Researcher: The site's most distinctive residue is the serine of an Asp-Ser-Leu motif, where acyl carrier proteins typically carry their phosphopantetheine arm. Our target is one such protein, from Streptomyces, and the binder is a nanobody.

Target sequence: MTKGQPGGSSGRAAGEEQGTMAGAVYEKLVKILDETFGVEVEMIRAEATLSALELDSLAVAELAAMVQDEFGIKMSSADVGKGSTLAEVAAVIDAKMMSVAVAGS

Starting nanobody: QVQLVESGGGLVQAGGSLRLSCAASGFTSSNLVMAWYRQAPGKEREWVAAINAGGSITRYADSVKGRFTISRDNAKNTVYLQMNSLKPEDTAVYYCNVIEILSSGSLRQYWGQGTQVTVSA

Predicted complex (target, then binder):
């Protein structure tokens, strides 16, 4: 097992794959869900949809606004919806951050 | 022209109460999510409470649940924050925030100038 497979050495070095940026964004999302919206930590998984976490449209709108401010990106309802998984939201944020950094340089 | 006018801040002893108001005008959409944020010196601005356009759904940060109540008067397009059982750690500049949700799904965000709340021990 690789990172879903403990104990074995794999053909990949841990932490050196391009998941580190998505990991930092994902961890910020987890903090917002836990600390701001009171979602139970054991329910917070990358594959969970926002609706499965019982976030209503108010919470989703507030989440989008917080992400917009935190990361300096522009969000819309198309970027984060109740059917989005946390992994999908993190990936959208990451892509938008990379786009802003390139345009600003 | 969008305007947000905050009022109701001040100095109060711990255990006291204050009511903040924010009058919003100049919006073309009626789908406004209204919220309060606060920022203490040297800290990041943090979300406090929010209310949906219809007033039927509210959410609170854990640190203020049971003490603060958000409400709105849609005839006046005004949001309120009733703050009871105030603690010194509630000391901050409180900001009114409006999220205008357009029919396209785009979010426009607007901030007030802030009102100081100081809670003395």
């Amino acid at each position: 097992m690789t990172k879903g497979q403990p104990g074995g050495s794999s053909g990949r070095a841990a932490g050196e794959e391009q998941g580190t940026m998505a990991g930092a964004v994902y961890e910020k999302l987890v903090k917002i869900l836990d600390e701001t919206f009171g979602v139970e930590v054991e329910m917070i998984r990358a594959e969970a949809t926002l609706s499965a976490l019982e976030l209503d449209s108010l919470a989703v709108a507030e989440l989008a606004a917080m992400v917009q401010d935190e990361f300096g990106i522009k969000m819309s309802s198309a970027d984060v919806g109740k059917g989005s998984t946390l992994a999908e939201v993190a990936a959208v944020i990451d892509a938008k951050m990379m786009s802003v950094a390139v345009a600003g340089s | 022209q969008v305007q947000l006018v905050e009022s109701g801040g001040g100095l109060v002893q711990a255990g006291g109460s204050l009511r903040l108001s924010c009058a919003a005008s100049g919006f073309t959409s009626s789908n406004l999510v209204m919220a309060w944020y606060r920022q203490a010196p040297g800290k990041e601005r943090e979300w406090v409470a929010a209310i949906n356009a219809g007033g039927s759904i509210t959410r609170y940060a854990d640190s203020v649940k049971g003490r603060f109540t958000i409400s709105r008067d849609n005839a006046k397009n005004t949001v309120y924050l009733q703050m009871n059982s105030l603690k010194p750690e509630d000391t901050a500049v409180y900001y009114c925030n409006v999220i205008e949700i357009l029919s396209s799904g785009s979010l426009r965000q607007y901030w007030g100038q802030g009102t100081q709340v100081t809670v003395s021990a």

Modeller: Every structure and outcome here is a prediction from modelled complexes, with nothing measured. Residues are numbered sequentially along each chain, without an antibody numbering scheme.

Researcher: What is the verdict on glutamate in place of the binder's Leu107?

Modeller: Detrimental, by prediction. Leu107, in CDR3, rests against the target's Ala64, and with glutamate no reliable pose emerges. A charged group is probably a poor partner for alanine's methyl. The starting design remains the running best.

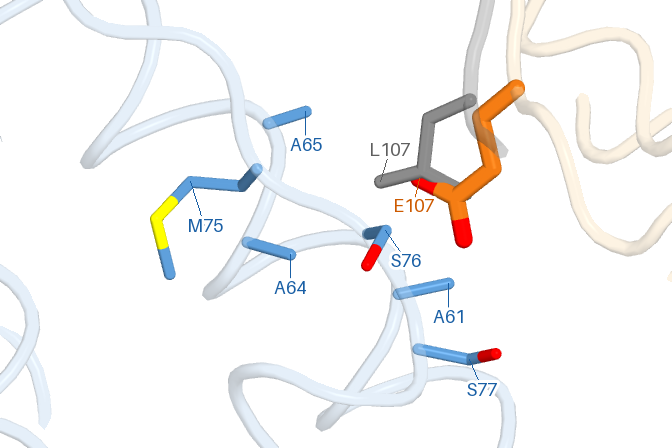
Glutamate in place of Leu107, overlaid on the earlier pose near the target's Ala64 and Met75, with the old side chain gray, the new one orange and target residues blue. The close-ups each come from a single predicted structure, whose polar contacts are dashed; the description keeps to bonds found in a majority of the models.

Researcher: True or false: with leucine in place of Ile57, the binder no longer binds as well as the running best.

Modeller: False; it is predicted to bind better. Both side chains pack against the target's Leu58 from CDR2, so the contacts don't explain the gain, though leucine's different branching may fit more comfortably. This becomes the running best.

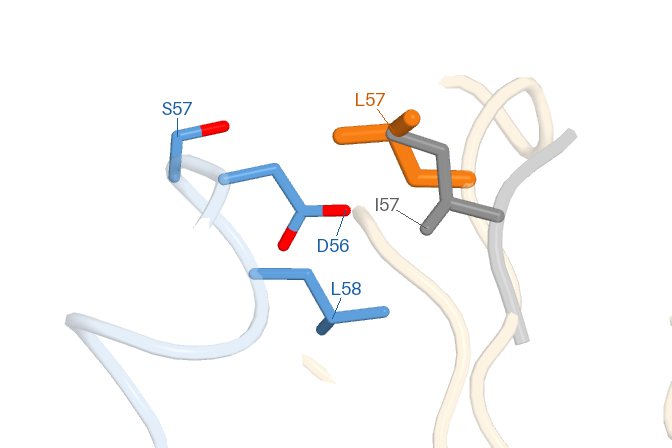
Leucine in place of Ile57, beside the target's Asp56, Ser57 and Leu58.

Researcher: Should I expect serine in place of Arg59 to boost binding?

Modeller: No, expect a steep decline. The binder's Arg59 forms a salt bridge with the target's Asp56 and lies against its Leu58 and Ala59. Serine has neither the charge nor the reach, which may be why the complex becomes uncertain. Arginine stays.

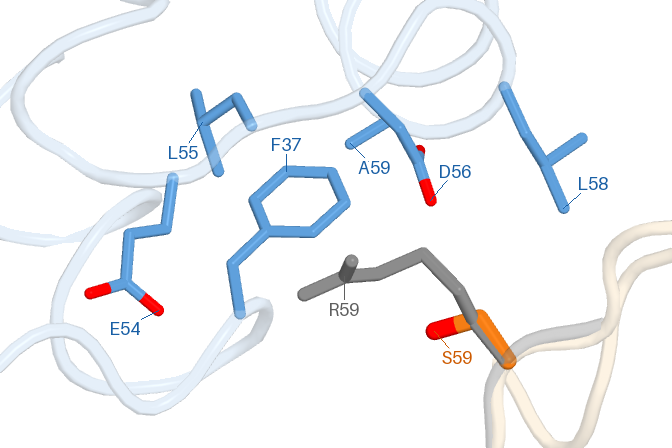
Serine in place of Arg59, overlaid on the earlier pose near the target's Asp56, Leu58 and Ala59.

Researcher: And the verdict on isoleucine in place of Ala50?

Modeller: Strongly detrimental in the prediction. This CDR2 alanine sits against the target's Leu58 and Glu62, and isoleucine yields no convincing arrangement. I infer that there is little room beyond a methyl group, so alanine is kept.

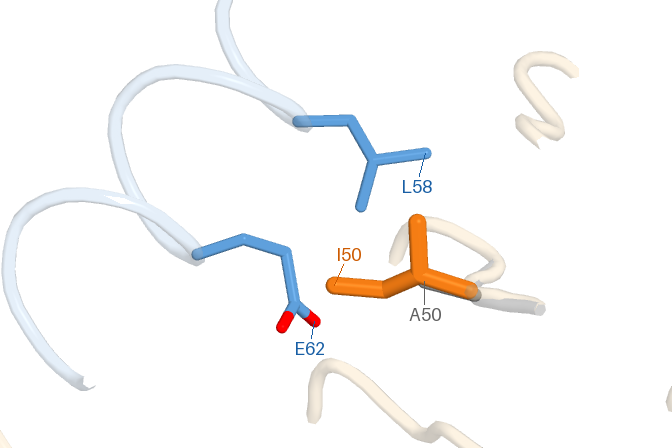
Isoleucine in place of Ala50, overlaid on the earlier pose by the target's Leu58 and Glu62.

Researcher: True or false: with proline in place of Ile51 and isoleucine in place of Leu107, binding falls below the running best.

Modeller: True, predicted binding is far weaker. Ile51 only grazes the target's Leu58, while Leu107 meets its Ala64, and the variant has no dependable pose. Proline could distort the strand leading into CDR2, or isoleucine could fit poorly, but their effects can't be separated. Both are dropped.

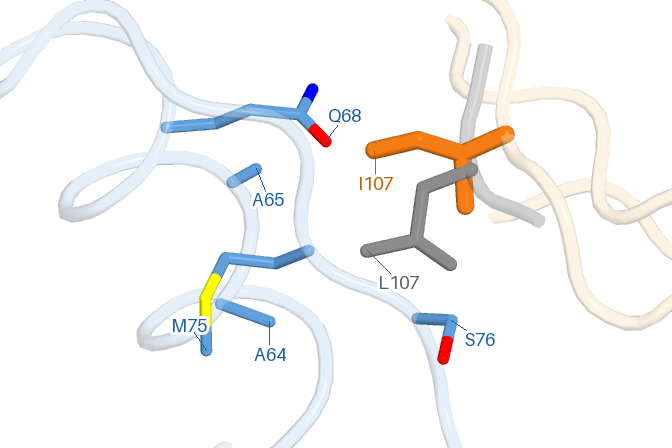
Isoleucine in place of Leu107, overlaid on the earlier pose near the target's Ala64, Gln68 and Met75.

Researcher: Should lysine in place of Arg59 boost binding?

Modeller: No, a large decline is expected. Lysine keeps the positive charge that pairs with the target's Asp56, yet its complex is unresolved. Together with serine, this suggests that arginine's reach and flat guanidinium group, able to make several hydrogen bonds, matter beyond charge alone. Arg59 remains.

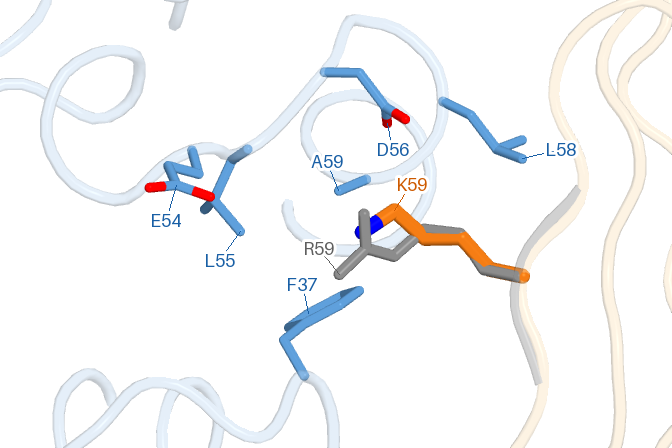
Lysine in place of Arg59, overlaid on the earlier pose near the target's Glu54, Asp56 and Leu58.

Researcher: What is the verdict on aspartate in place of Ala50?

Modeller: Predicted to be very detrimental, with no trustworthy pose. Aspartate would add bulk where alanine fits against the target's Leu58 and Glu62, and its negative charge may also repel that glutamate. The running best is unchanged.

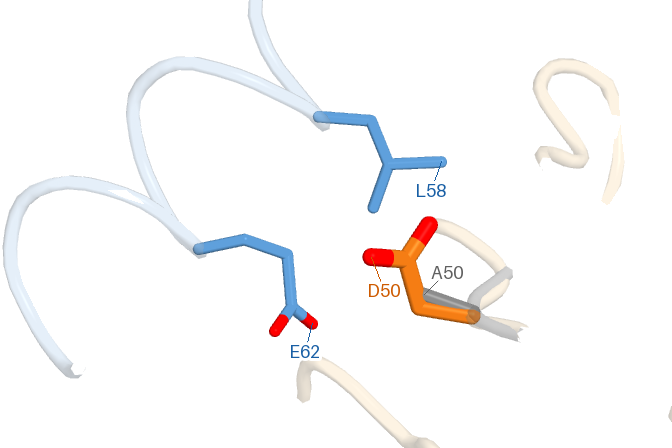
Aspartate in place of Ala50, overlaid on the earlier pose by the target's Leu58 and Glu62.

Researcher: True or false: with leucine in place of Gly105, the binder falls short of the running best.

Modeller: True, it is predicted to bind much less well. Gly105, in CDR3, makes a backbone-to-backbone hydrogen bond with the target's Ser77, and the leucine version can't be placed with confidence. That close approach may need glycine's small size or unusual backbone freedom. Glycine stays.

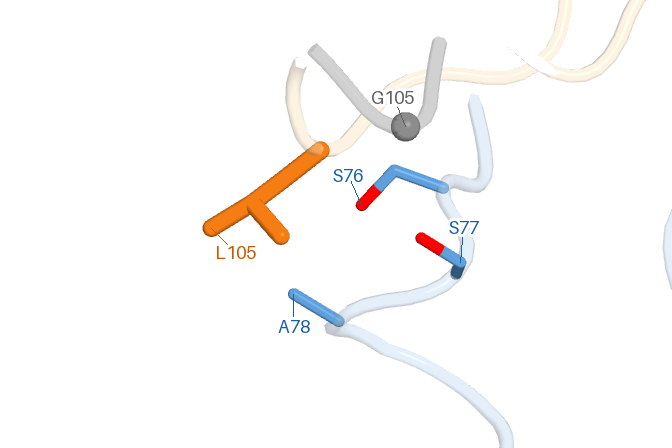
Leucine in place of Gly105, near the target's Ser76, Ser77 and Ala78.

Researcher: Should I expect a boost from proline in place of Gly105?

Modeller: No, expect a sharp drop, and the pose is again uncertain. Proline restricts the backbone and has no amide hydrogen to donate, either of which could disturb the pairing with the target's Ser77. Like leucine, it also adds bulk. It is set aside.

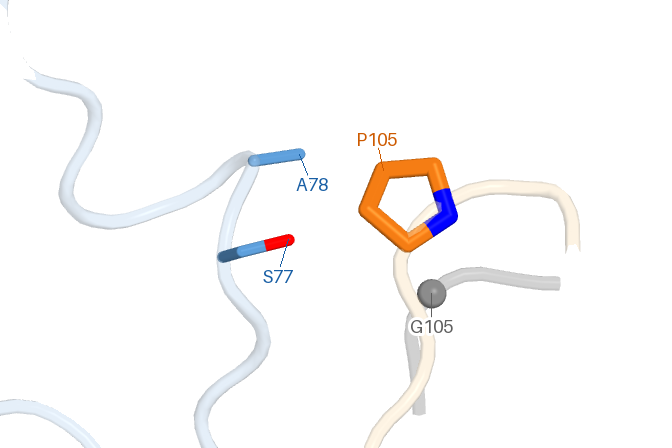
Proline in place of Gly105, near the target's Ser77 and Ala78.

Researcher: Your verdict on phenylalanine in place of Leu57, with glutamate in place of Leu107?

Modeller: Highly detrimental, as computed. These leucines contact the target's Leu58 and Ala64 respectively, and without them no clear binding mode appears. Glutamate was already unfavorable alone, so this says little about whether the aromatic ring could fit. Both leucines are retained.

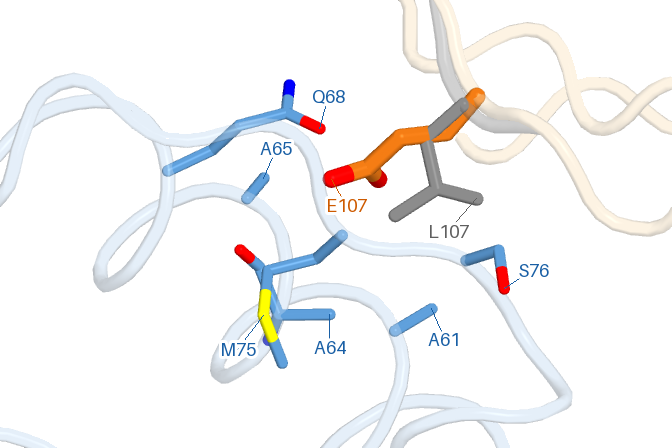
Glutamate in place of Leu107, overlaid on the earlier pose near the target's Ala64, Gln68 and Met75.

Researcher: True or false: lysine in place of Ala50 leaves binding weaker than in the running best.

Modeller: True, much weaker in the prediction. Lysine might seem a partner for the target's Glu62, which alanine touches along with Leu58, but no credible complex results. Hydrophobic, acidic and basic replacements all fare badly here, pointing to size as the shared problem. Ala50 stays.

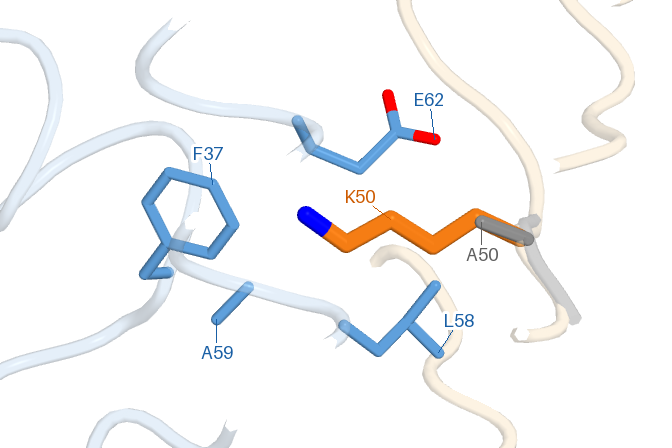
Lysine in place of Ala50, overlaid on the earlier pose near the target's Phe37, Leu58 and Glu62.

Researcher: Should I expect aspartate in place of Ser56, with leucine in place of Ile99, to boost binding?

Modeller: Yes, a boost is predicted. The binder's position 56, in CDR2, has no lasting target contact with either residue. In CDR3, Ile99 lies against the target's Glu62 and Ala65, whereas leucine meets Ala61 and Ala65. Two alanines plausibly suit a hydrophobic side chain better, but neither change is isolated to earn the credit. Both enter the running best.

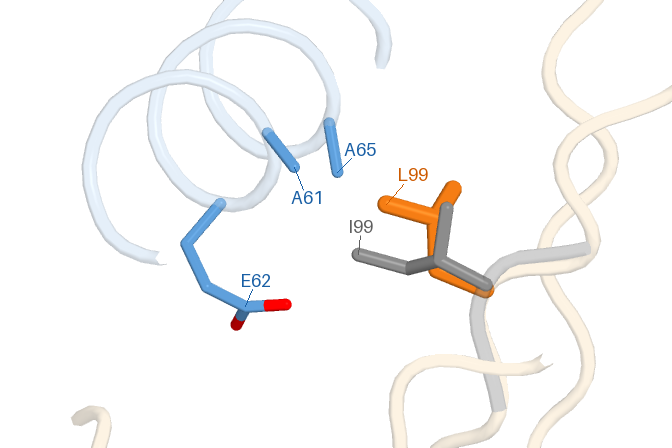
Leucine in place of Ile99, against the target's Ala61, Glu62 and Ala65.

Researcher: What is the verdict on valine in place of Arg59, with threonine in place of Leu99?

Modeller: Severely detrimental, the prediction says, and the pose is unreliable. Valine cannot form the salt bridge to the target's Asp56, and threonine offers less hydrophobic surface to its Ala61 and Ala65. Earlier arginine replacements suggest that valine could suffice for the loss, leaving threonine's effect unknown. Neither is kept.

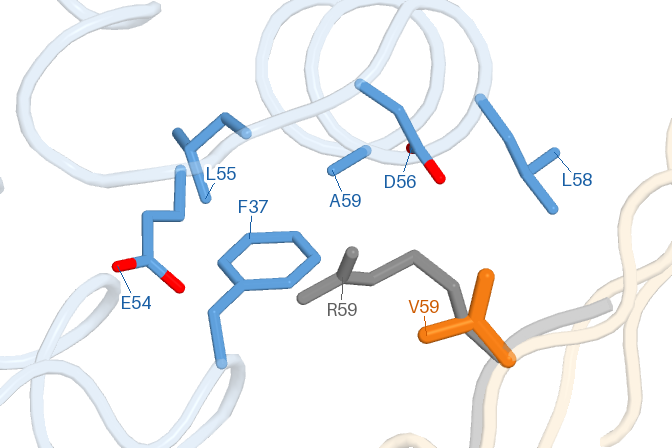
Valine in place of Arg59, overlaid on the earlier pose near the target's Asp56, Leu58 and Ala59.

Researcher: True or false: with glutamate in place of Ser106, the binder no longer matches the running best.

Modeller: False; its predicted binding is better. Neither residue at this CDR3 position touches the target consistently, so the contacts offer no explanation. An effect on the loop between the binder's Gly105 and Leu107 is only a guess. Glu106 is carried forward.

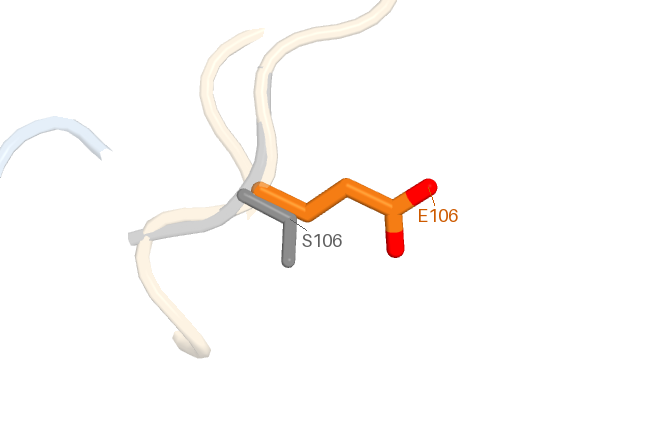
Glutamate in place of Ser106, with no target residue close enough to be drawn.

Researcher: Should valine in place of Ile101, with phenylalanine in place of Gln109, boost binding?

Modeller: No, expect a major decline. In CDR3, Ile101 just brushes the target's Ala61 and Ser77. Gln109 rests on the target's Ala65 and hydrogen-bonds to that residue's backbone and to Asp69. The variant has no well-defined pose. Phenylalanine's side chain cannot make those bonds, so it is the likelier cause, though valine may contribute. Both are discarded.

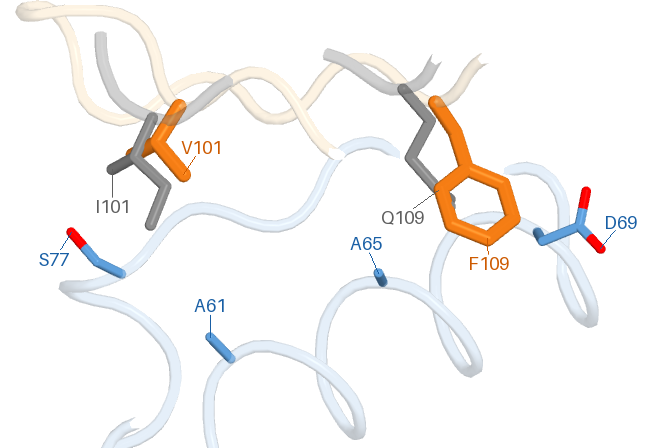
Phenylalanine in place of Gln109 and valine in place of Ile101, near the target's Ala61, Ala65, Asp69 and Ser77.

Researcher: And the verdict on valine in place of Ile51?

Modeller: Neutral, as predicted binding is about the same. Both residues only skim the target's Leu58, so losing one carbon probably matters little. The running best keeps isoleucine.

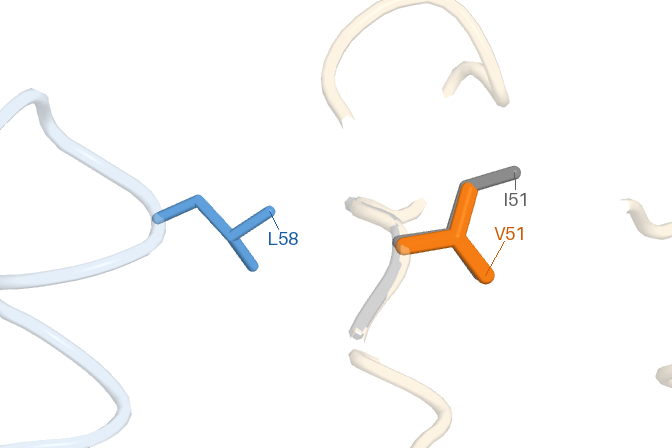
Valine in place of Ile51, near the target's Leu58.

Researcher: Which design is best overall?

Modeller: The one carrying Asp56, Leu57, Leu99 and Glu106. It is predicted to bind far better than the start, with a confidently modelled interface.

Its sequence is: QVQLVESGGGLVQAGGSLRLSCAASGFTSSNLVMAWYRQAPGKEREWVAAINAGGDLTRYADSVKGRFTISRDNAKNTVYLQMNSLKPEDTAVYYCNVLEILSSGELRQYWGQGTQVTVSA

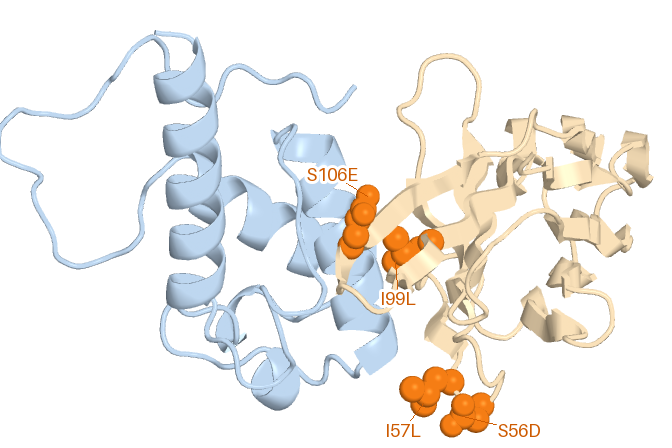
The whole final complex, with the target pale blue, the binder pale orange and side chains that differ from the start as orange spheres.

Researcher: So what does this target want from a binder?

Modeller: The predictions favor close hydrophobic packing along its helix, flanked by specific polar contacts. The target's Leu58 is surrounded by the binder's Val33, Ala50, Leu57 and Arg59. Position 50 should stay small, leucine outdoes isoleucine at 57, and 59 calls for arginine to pair with the target's Asp56. The binder's framework Trp47, never varied, covers the target's Thr36 and Met66 and hydrogen-bonds to its Glu62.

In CDR3, the favored design sets Leu99 against the target's Ala61 and Ala65. Leu107 packs on the target's Ala64, Met75 and Ser76, and its backbone bonds to Gln68. Gly105 makes backbone hydrogen bonds to the target's Ser76 and Ser77, while Gln109 supplies polar contacts to Ala65 and Asp69.

The predictions argue against bulk at the binder's position 50, replacing Arg59 even with lysine, leucine or proline at 105, and negative charge at 107. More tentatively, they also disfavor giving up Gln109's hydrogen bonds.